The surface this binder covered on B9 domain-containing protein 1 was a pair of long β-strand edges, the hydrophobic side chains between them, and an adjoining aromatic patch. The starting design, a 63-residue minibinder, laid its first strand along those edges, hydrogen bonding to both, and rested its helix on the patch. All structures and outcomes here were predicted computationally, and none was tested at the bench.

Target sequence: MATASPSVFLLMVNGQVESAQFPEYDDLYCKYCFVYGQDWAPTAGLEEGISQITSKSQDVRQALVWNFPIDVTFKSTNPYGWPQIVLSVYGPDVFGNDVVRGYGAVHVPFSPGRHKRTIPMFVPESTSKLQKFTSLCLVASSDLQAAPPTGDKW

Starting binder: NPPPVTVRLRLKLKFFVRNPNGKEKEVVSDSDEETDDDGEGMSLESFLELVEKVAEELEAEDQ

Predicted structure:
């Protein structure tokens, strides 16, 4: 192909993990990471982060507010493998160990401008689902990488 | 069913096309307003058409 060399498109993401609704839990933090196809590359900023721990607000919403920044830019010549934001939320159990309280993911929206997105969070029913989900974000989830024995379904 | 648990993101997205000459042009839309949970804004196919249009505009500016 002579060639028009391909143009490159750039996606700049500036925003925050604003808040969460977890009715049964308090003192939570969030990890985010981006997952993207092999024709995508970060060119600036951070593709992952771990928020501070926060506690529920005093108002009727009882929201857990982080306002934790996301700032990253990607380049690509191929829309295949469009970036997703993968989220995991952690908090202490009765023994004081951090355990996952929810997972979620969302594609970065396709349109420019400002977006407010509410992502449902789930706890996988089995270790296999947990391992599959955390493999999207292995860098920050070391406590979940070892697969202890399970006999349970995924 | 237990109540849903959620995380809220606020995102500001900008897209640019960079041609092989190193010139850039921003892909813009009419959205000055923050969109809520409509999820898509546009399909991937519509976005790619917009990107191609911006690439053509940028190429025309190189004349």
């Amino acid at each position: 192909m002579a060639t028009a060399s391909p143009s490159v498109f750039l996606l700049m993401v500036n925003g925050q993990v604003e808040s969460a609704q977890f009715p049964e839990y308090d003192d939570l933090y969030c990890k985010y990471c981006f997952v993207y196809g092999q024709d995508w590359a970060p060119t600036a900023g951070l593709e992952e982060g771990i928020s501070q721990i926060t506690s529920k607000s005093q108002d009727v919403r009882q929201a857990l507010v982080w306002n934790f920044p996301i700032d990253v830019t990607f380049k690509s010549t191929n829309p295949y493998g469009w970036p997703q934001i993968v989220l995991s939320v952690y908090g202490p159990d009765v023994f004081g160990n951090d355990v996952v309280r929810g997972y979620g993911a969302v594609h970065v929206p396709f349109s420019p401008g400002r977006h407010k997105r509410t992502i449902p969070m789930f706890v996988p029913e089995s270790t296999s689902k947990l391992q599959k989900f955390t493999s999207l974000c292995l860098v920050a989830s070391s406590d979940l990488q070892a697969a202890p024995p399970t006999g349970d379904k995924w | 069913n237990p109540p849903p648990v959620t995380v809220r993101l606020r995102l500001k997205l900008k897209f640019f096309v960079r041609n092989p000459n190193g010139k850039e042009k921003e892909v813009v839309s009419d959205s000055d307003e923050e969109t809520d949970d409509d999820g898509e804004g546009m399909s991937l196919e519509s976005f790619l058409e917009l990107v191609e249009k911006v690439a053509e505009e940028l190429e025309a500016e190189d004349q």

Each variant was built on the best design so far, called the reference, and compared with it.

The first swap was Glu24Asp, in the binder's second strand, where the glutamate only grazed target Leu10. By the model, binding was about as likely as before, so the reference stayed. Aspartate grazed the same leucine, suggesting that side-chain length mattered little there.

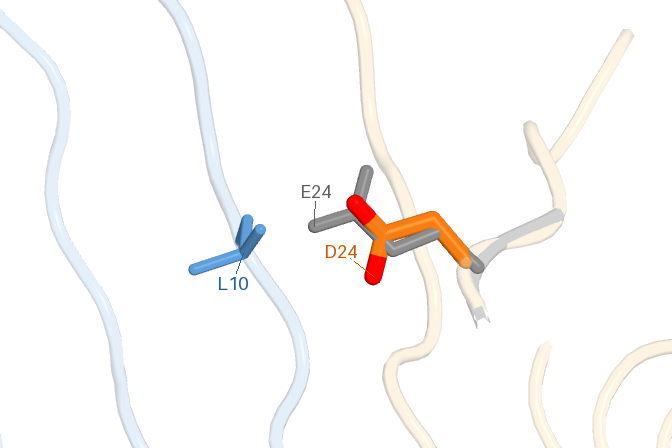
Glu24Asp beside target Leu10, with the old side chain in gray, the new one in orange and the target in blue. Only one of the repeated predictions is pictured each time, with dashes for its possible hydrogen bonds; the description keeps to bonds found in a majority of the models.

Thr35Ile changed a binder loop residue that made backbone hydrogen bonds with target Arg114 and Lys116, while its hydroxyl bonded to His115 and the Arg114 backbone. The model found this variant more likely to bind, and it became the reference. Isoleucine kept the backbone pairing and packed against His115. Nearby, binder Asp32 gained a hydrogen bond from its backbone to target Arg114, and binder Asp37 formed a salt bridge with target Arg117. A β-branched, nonpolar side chain may have seated the loop well enough to outweigh the lost hydroxyl.

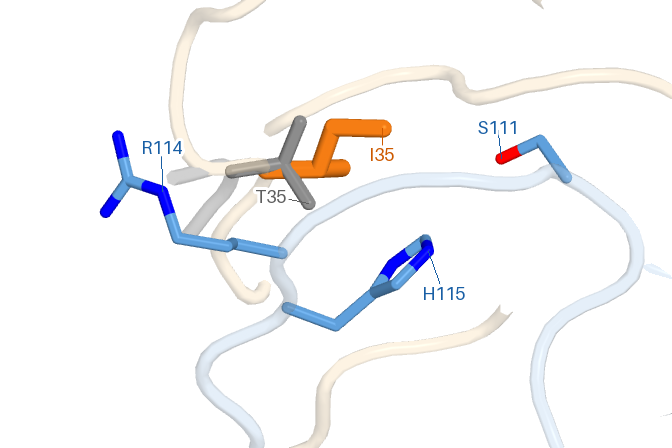
Thr35Ile with target Ser111, Arg114 and His115.

Glu24Arg reversed the charge of the glutamate that brushed target Leu10. The predicted chance of binding hardly moved, and the swap was dropped. Arginine made the same marginal contact, so charge seemed as unimportant here as length.

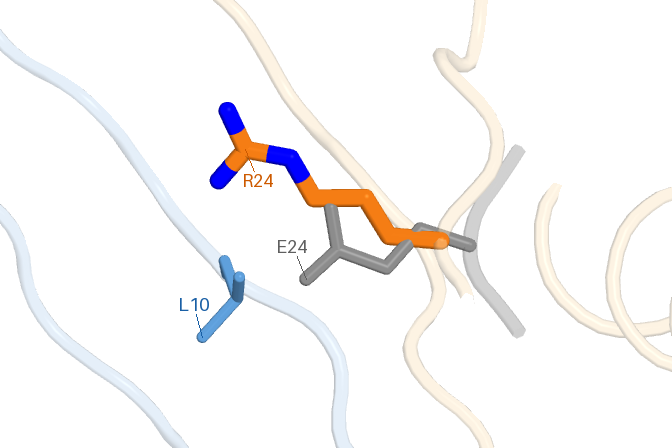
Glu24Arg next to target Leu10.

Val5Thr altered the loop leading into the binder's first strand, where valine lay against target Phe22 and Met121 and paired with the Met121 backbone. The model rated it level with the reference, and valine stayed. Threonine lost the packing on Met121, but its similar shape preserved the Phe22 contact and the backbone bond, which apparently sufficed.

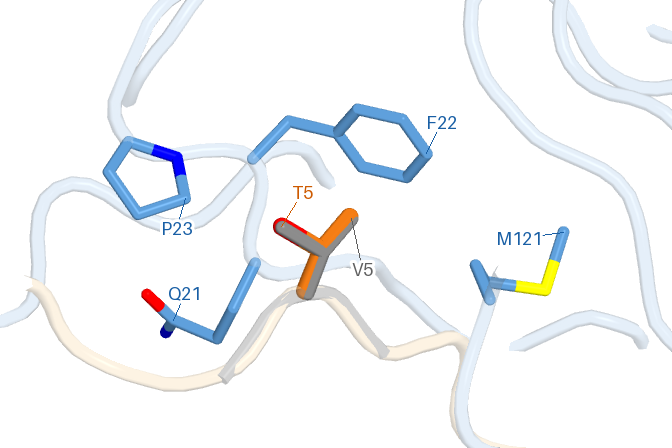
Val5Thr among target Gln21, Phe22, Pro23 and Met121.

Arg8Ser shortened a first-strand residue that paired with the backbone of target Glu18 and Ser19, its side chain lying against Glu18 and the like-charged Lys116. Binding was neither more nor less likely in the model, and the swap was not kept. Serine retained only the backbone bonds. Either those were what counted, or losing the packing and relieving the repulsion cancelled out.

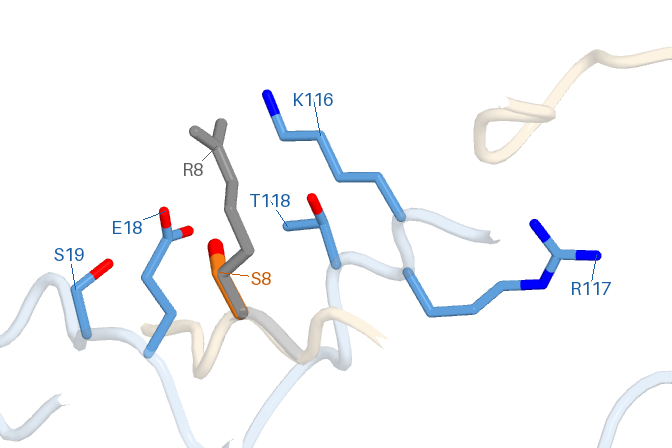
Arg8Ser with target Glu18, Ser19 and Lys116.

Next came Leu9His. This binder leucine reached in among target Val17, Ile85, Leu87 and Ile119 and paired with the Arg117 backbone. The variant was less likely to bind, by the model, and was discarded. The binder adopted a different pose, with His9 over by target Phe22, Glu24 and Met121. The likely cause was the cost of burying a polar ring among purely aliphatic side chains.

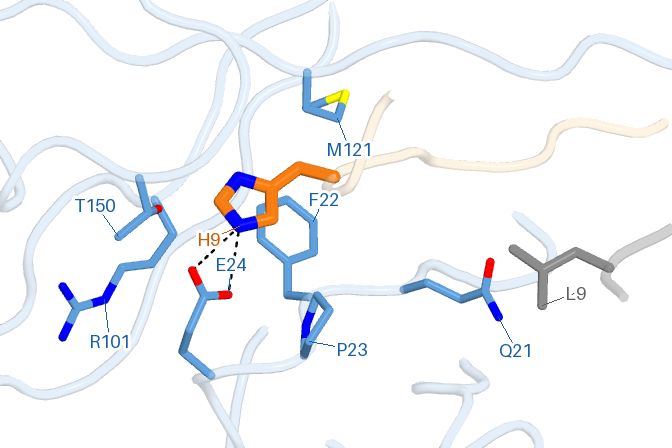
Leu9His near target Phe22, Glu24 and Met121, with the old binder laid onto the new pose.

Val7Asp/Lys12Trp changed two positions in the same strand. Valine had packed against target Leu87 and Met121 and paired with Ile119, while lysine had paired with the backbone of target Asn14. Predicted binding became less likely, so neither swap was retained. The pose changed again, putting Asp7 against target Phe22 and Trp12 against target Gln16 and Lys116. A charge at a greasy position was a plausible culprit, though the two swaps were never separated.

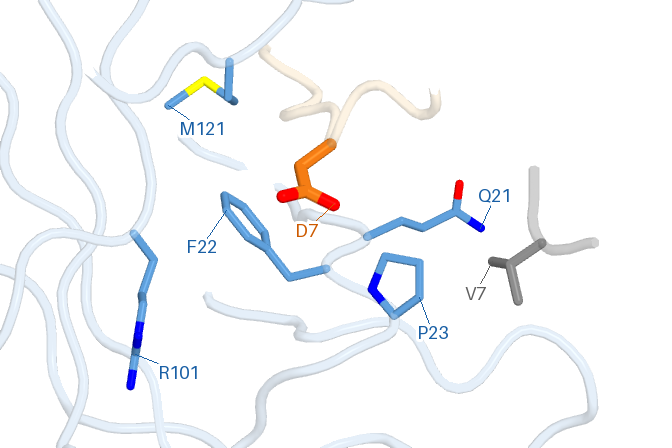
Val7Asp near target Phe22 and Met121, with the old binder superimposed on the new pose.

Lys14Arg replaced a binder lysine that both paired with and leaned on target Met12. The model saw no real difference, leaving the reference in place. Arginine reproduced those contacts, as one long cationic side chain might be expected to do for another.

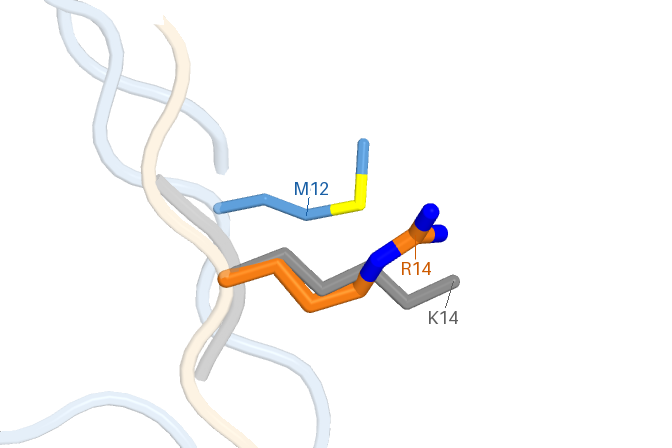
Lys14Arg beside target Met12.

Farther along the strand, Arg18Ile replaced an arginine that bonded to the backbone of target Val8 and rested on Leu10. This variant was about as likely to bind, by the model, and was set aside. Isoleucine kept both interactions and added packing against Val8, evidently too little to matter.

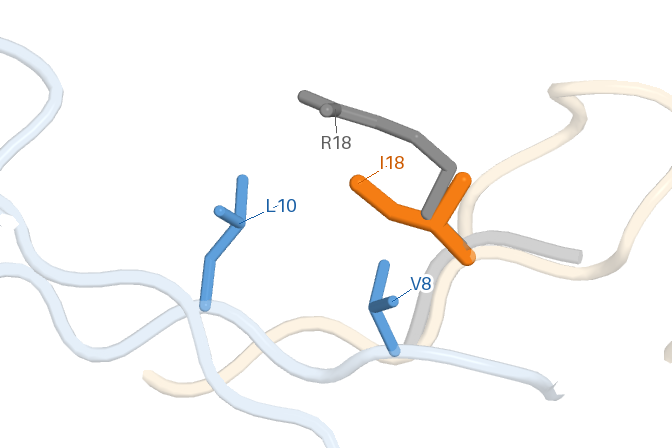
Arg18Ile with target Val8 and Leu10.

Pro20Lys lay in the loop just past that strand, where proline touched target Ser5. Binding became more likely in the prediction, and the swap joined Thr35Ile in the reference. The Lys20 backbone hydrogen bonded to target Ser7, binder Arg18 gained backbone pairing with that serine, and binder Val17 and Ala55 settled against target Pro6. Proline lacks an amide hydrogen and restricts the backbone, so removing it may have let the strand pairing run farther, whatever the new charge contributed.

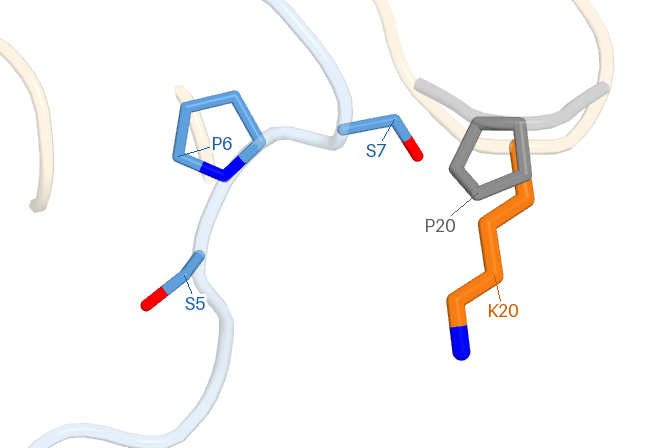
Pro20Lys with target Ser5, Pro6 and Ser7.

In the binder's helix, Leu44Met changed a residue sitting on target Trp82 and Phe110. The modelled likelihood of binding held steady, and leucine remained. Methionine covered the same rings and also reached Pro79, suggesting that either hydrophobic side chain could serve.

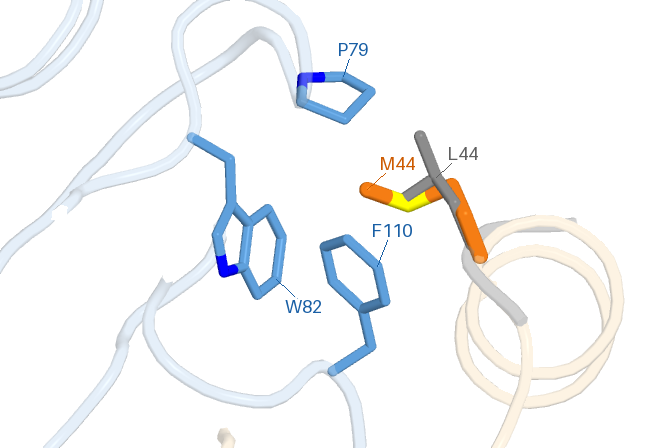
Leu44Met against target Pro79, Trp82 and Phe110.

Leu9Phe returned to the leucine surrounded by target Val17, Ile85, Leu87 and Ile119. By the model it was a draw, and the reference stood. Phenylalanine stayed in the pocket and extended to target Ile70 and Val106. Elsewhere, binder Arg8 gained a salt bridge with target Glu18, while binder Leu44 lost touch with target Trp82. Taken with the histidine result, this implied that the pocket had room for a ring, provided it was nonpolar.

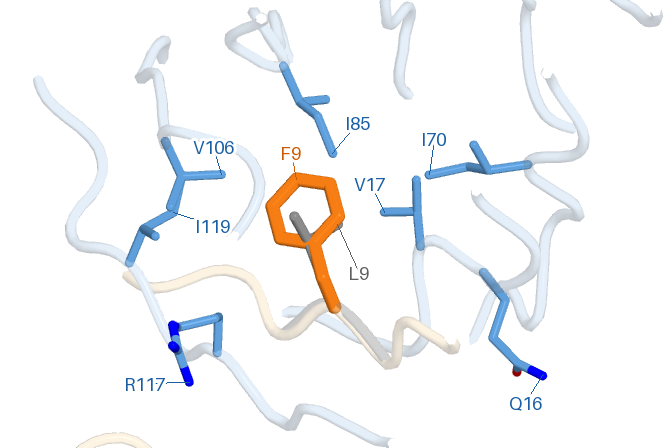
Leu9Phe among target Val17, Ile70, Ile85, Val106 and Ile119.

Thr6Phe enlarged a first-strand residue that paired with target Gln21 and touched Thr118 and Ile119. The variant came out about equally likely to bind in the model and was not carried forward. The ring lay on Gln21 and Thr118, but some contacts elsewhere lapsed, including the pairing of binder Arg18 with target Ser7. Gains and losses may have balanced.

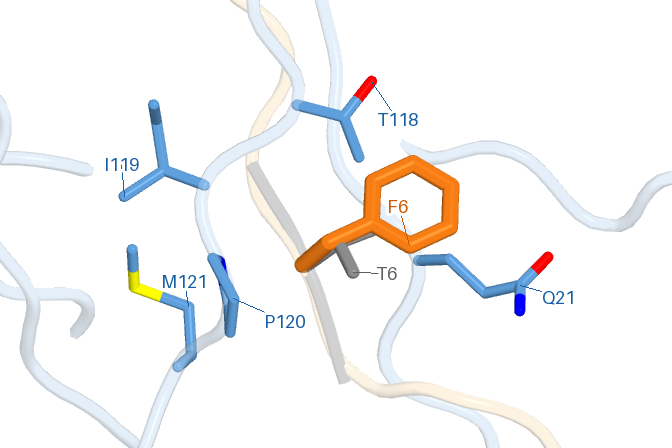
Thr6Phe with target Gln21, Thr118 and Ile119.

Leu11Ile/Glu52Arg combined a strand swap with a helix swap. Binder Leu11 had packed against target Ile85 and paired with His115, whereas Glu52 had no consistent target contact. The model judged the pair more likely to bind, and both entered the reference. Ile11 kept the backbone bond but now leaned on target Val13, and Arg52 just skimmed target Thr3 and Ala4. Binder Phe15 and Phe47 both picked up target Phe9, while binder Leu44 traded target Trp82 for Leu144. Isoleucine's preference for strands or a better-seated helix could have helped, but neither swap could be credited alone.

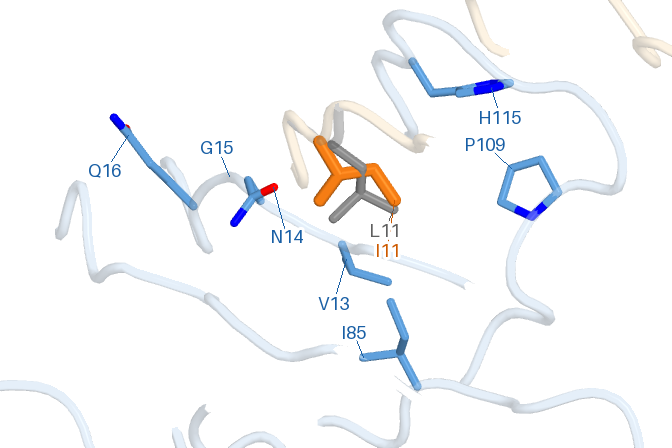
Leu11Ile with target Val13, Ile85 and His115.

Met42Ser/Arg52Met followed. The binder's loop methionine had rested on target Phe110, with its backbone bonded to Ser111, and the arginine had lightly touched target Thr3 and Ala4. This variant was far less likely to bind, by the model, and was rejected. Ser42 scarcely reached Phe110 or Ser111, and Met52 only brushed target Ser5 and Pro6. Despite some new contacts, the salt bridges from binder Asp37 to target Arg117 and from binder Glu34 to target Arg114 disappeared. Losing the hydrophobic cover on Phe110 may have unsettled the loop, although a role for position 52 could not be excluded.

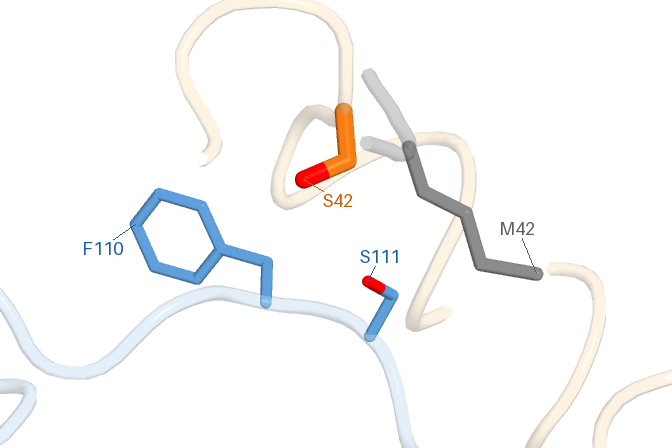
Met42Ser beside target Phe110 and Ser111.

Lys14Arg was then repeated on the updated reference, where lysine still paired with and rested on target Met12. Once more the predicted odds of binding were essentially unchanged, and lysine stayed. Arginine held the same contacts, and binder Leu44 slipped off target Leu144 at no evident cost.

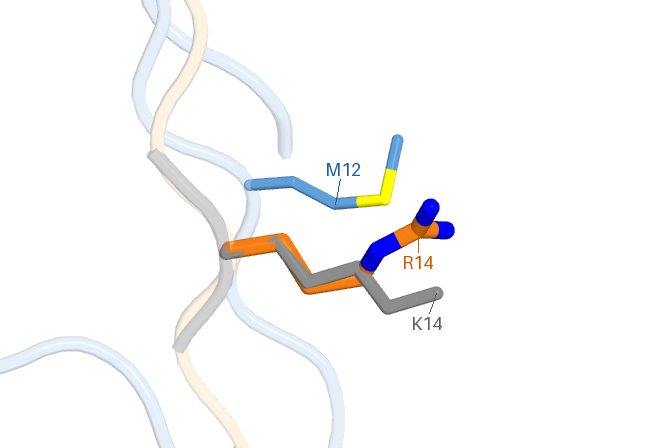
Lys14Arg and target Met12.

Val5Thr also came up again, with valine still against target Phe22 and Met121. It tied with the reference in the model and was left out. Threonine again kept Phe22 and the backbone bond while giving up the Met121 packing, further suggesting that this packing was dispensable.

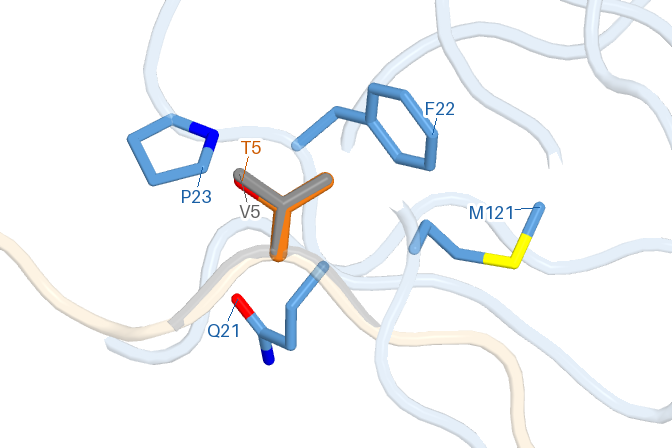
Val5Thr alongside target Phe22 and Met121.

Ser43Asp/Val51Leu changed a loop serine that grazed target Phe110 and a helix valine nestled among target Pro6, Phe9 and Trp154. The model made this variant less likely to bind, so the reference was kept. Asp43 stayed peripheral, and Leu51 held only Phe9. Binder Phe15, Leu44 and Phe47 lost their contacts with target Phe9, Leu144 and Trp154, respectively. The longer leucine may have fitted poorly under the helix, though the added charge could have contributed too.

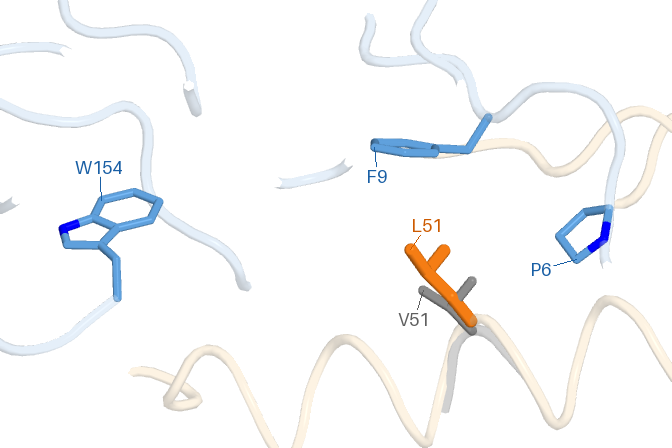
Val51Leu with target Pro6, Phe9 and Trp154.

The best design overall carried Leu11Ile/Pro20Lys/Thr35Ile/Glu52Arg. By the model, it was far more likely to bind than the start, and its interface was predicted with confidence.

Final binder: NPPPVTVRLRIKLKFFVRNKNGKEKEVVSDSDEEIDDDGEGMSLESFLELVRKVAEELEAEDQ

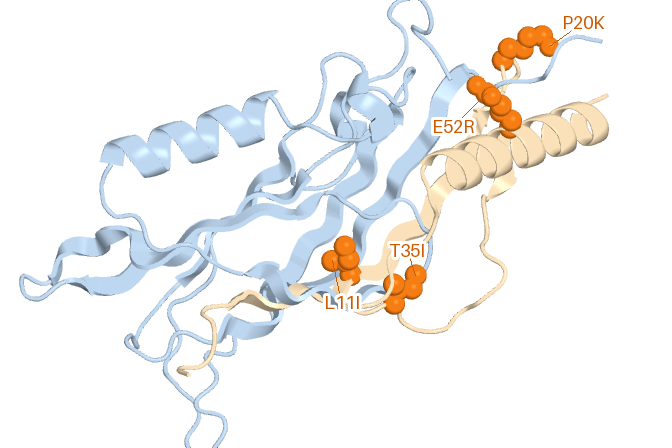
The final complex, with the target in pale blue, the binder in pale orange and the side chains changed from the start as orange spheres.

For this target, the predictions favored a long binder strand that paired with both edges, from about position 5 to 18, and pointed nonpolar side chains inward at 7, 9, 11, 13 and 15. Position 9 accepted leucine or phenylalanine. They also favored lysine over proline at 20, where the pairing could extend, and isoleucine at 35, flanked by acidic residues facing target Arg114 and Arg117. Binder Met42, Leu44, Phe47 and Val51 supplied hydrophobic cover for the aromatic patch of target Phe9, Trp82, Phe110 and Trp154, and binder Ile11 and Arg52 were favored as a pair. The swaps tried at binder positions 5, 6, 8, 14, 18 and 24 made little difference. The predictions argued against a polar ring at 9 and, less certainly because those swaps came in pairs, against a charge at 7, a small polar residue at 42 or extra bulk at 51.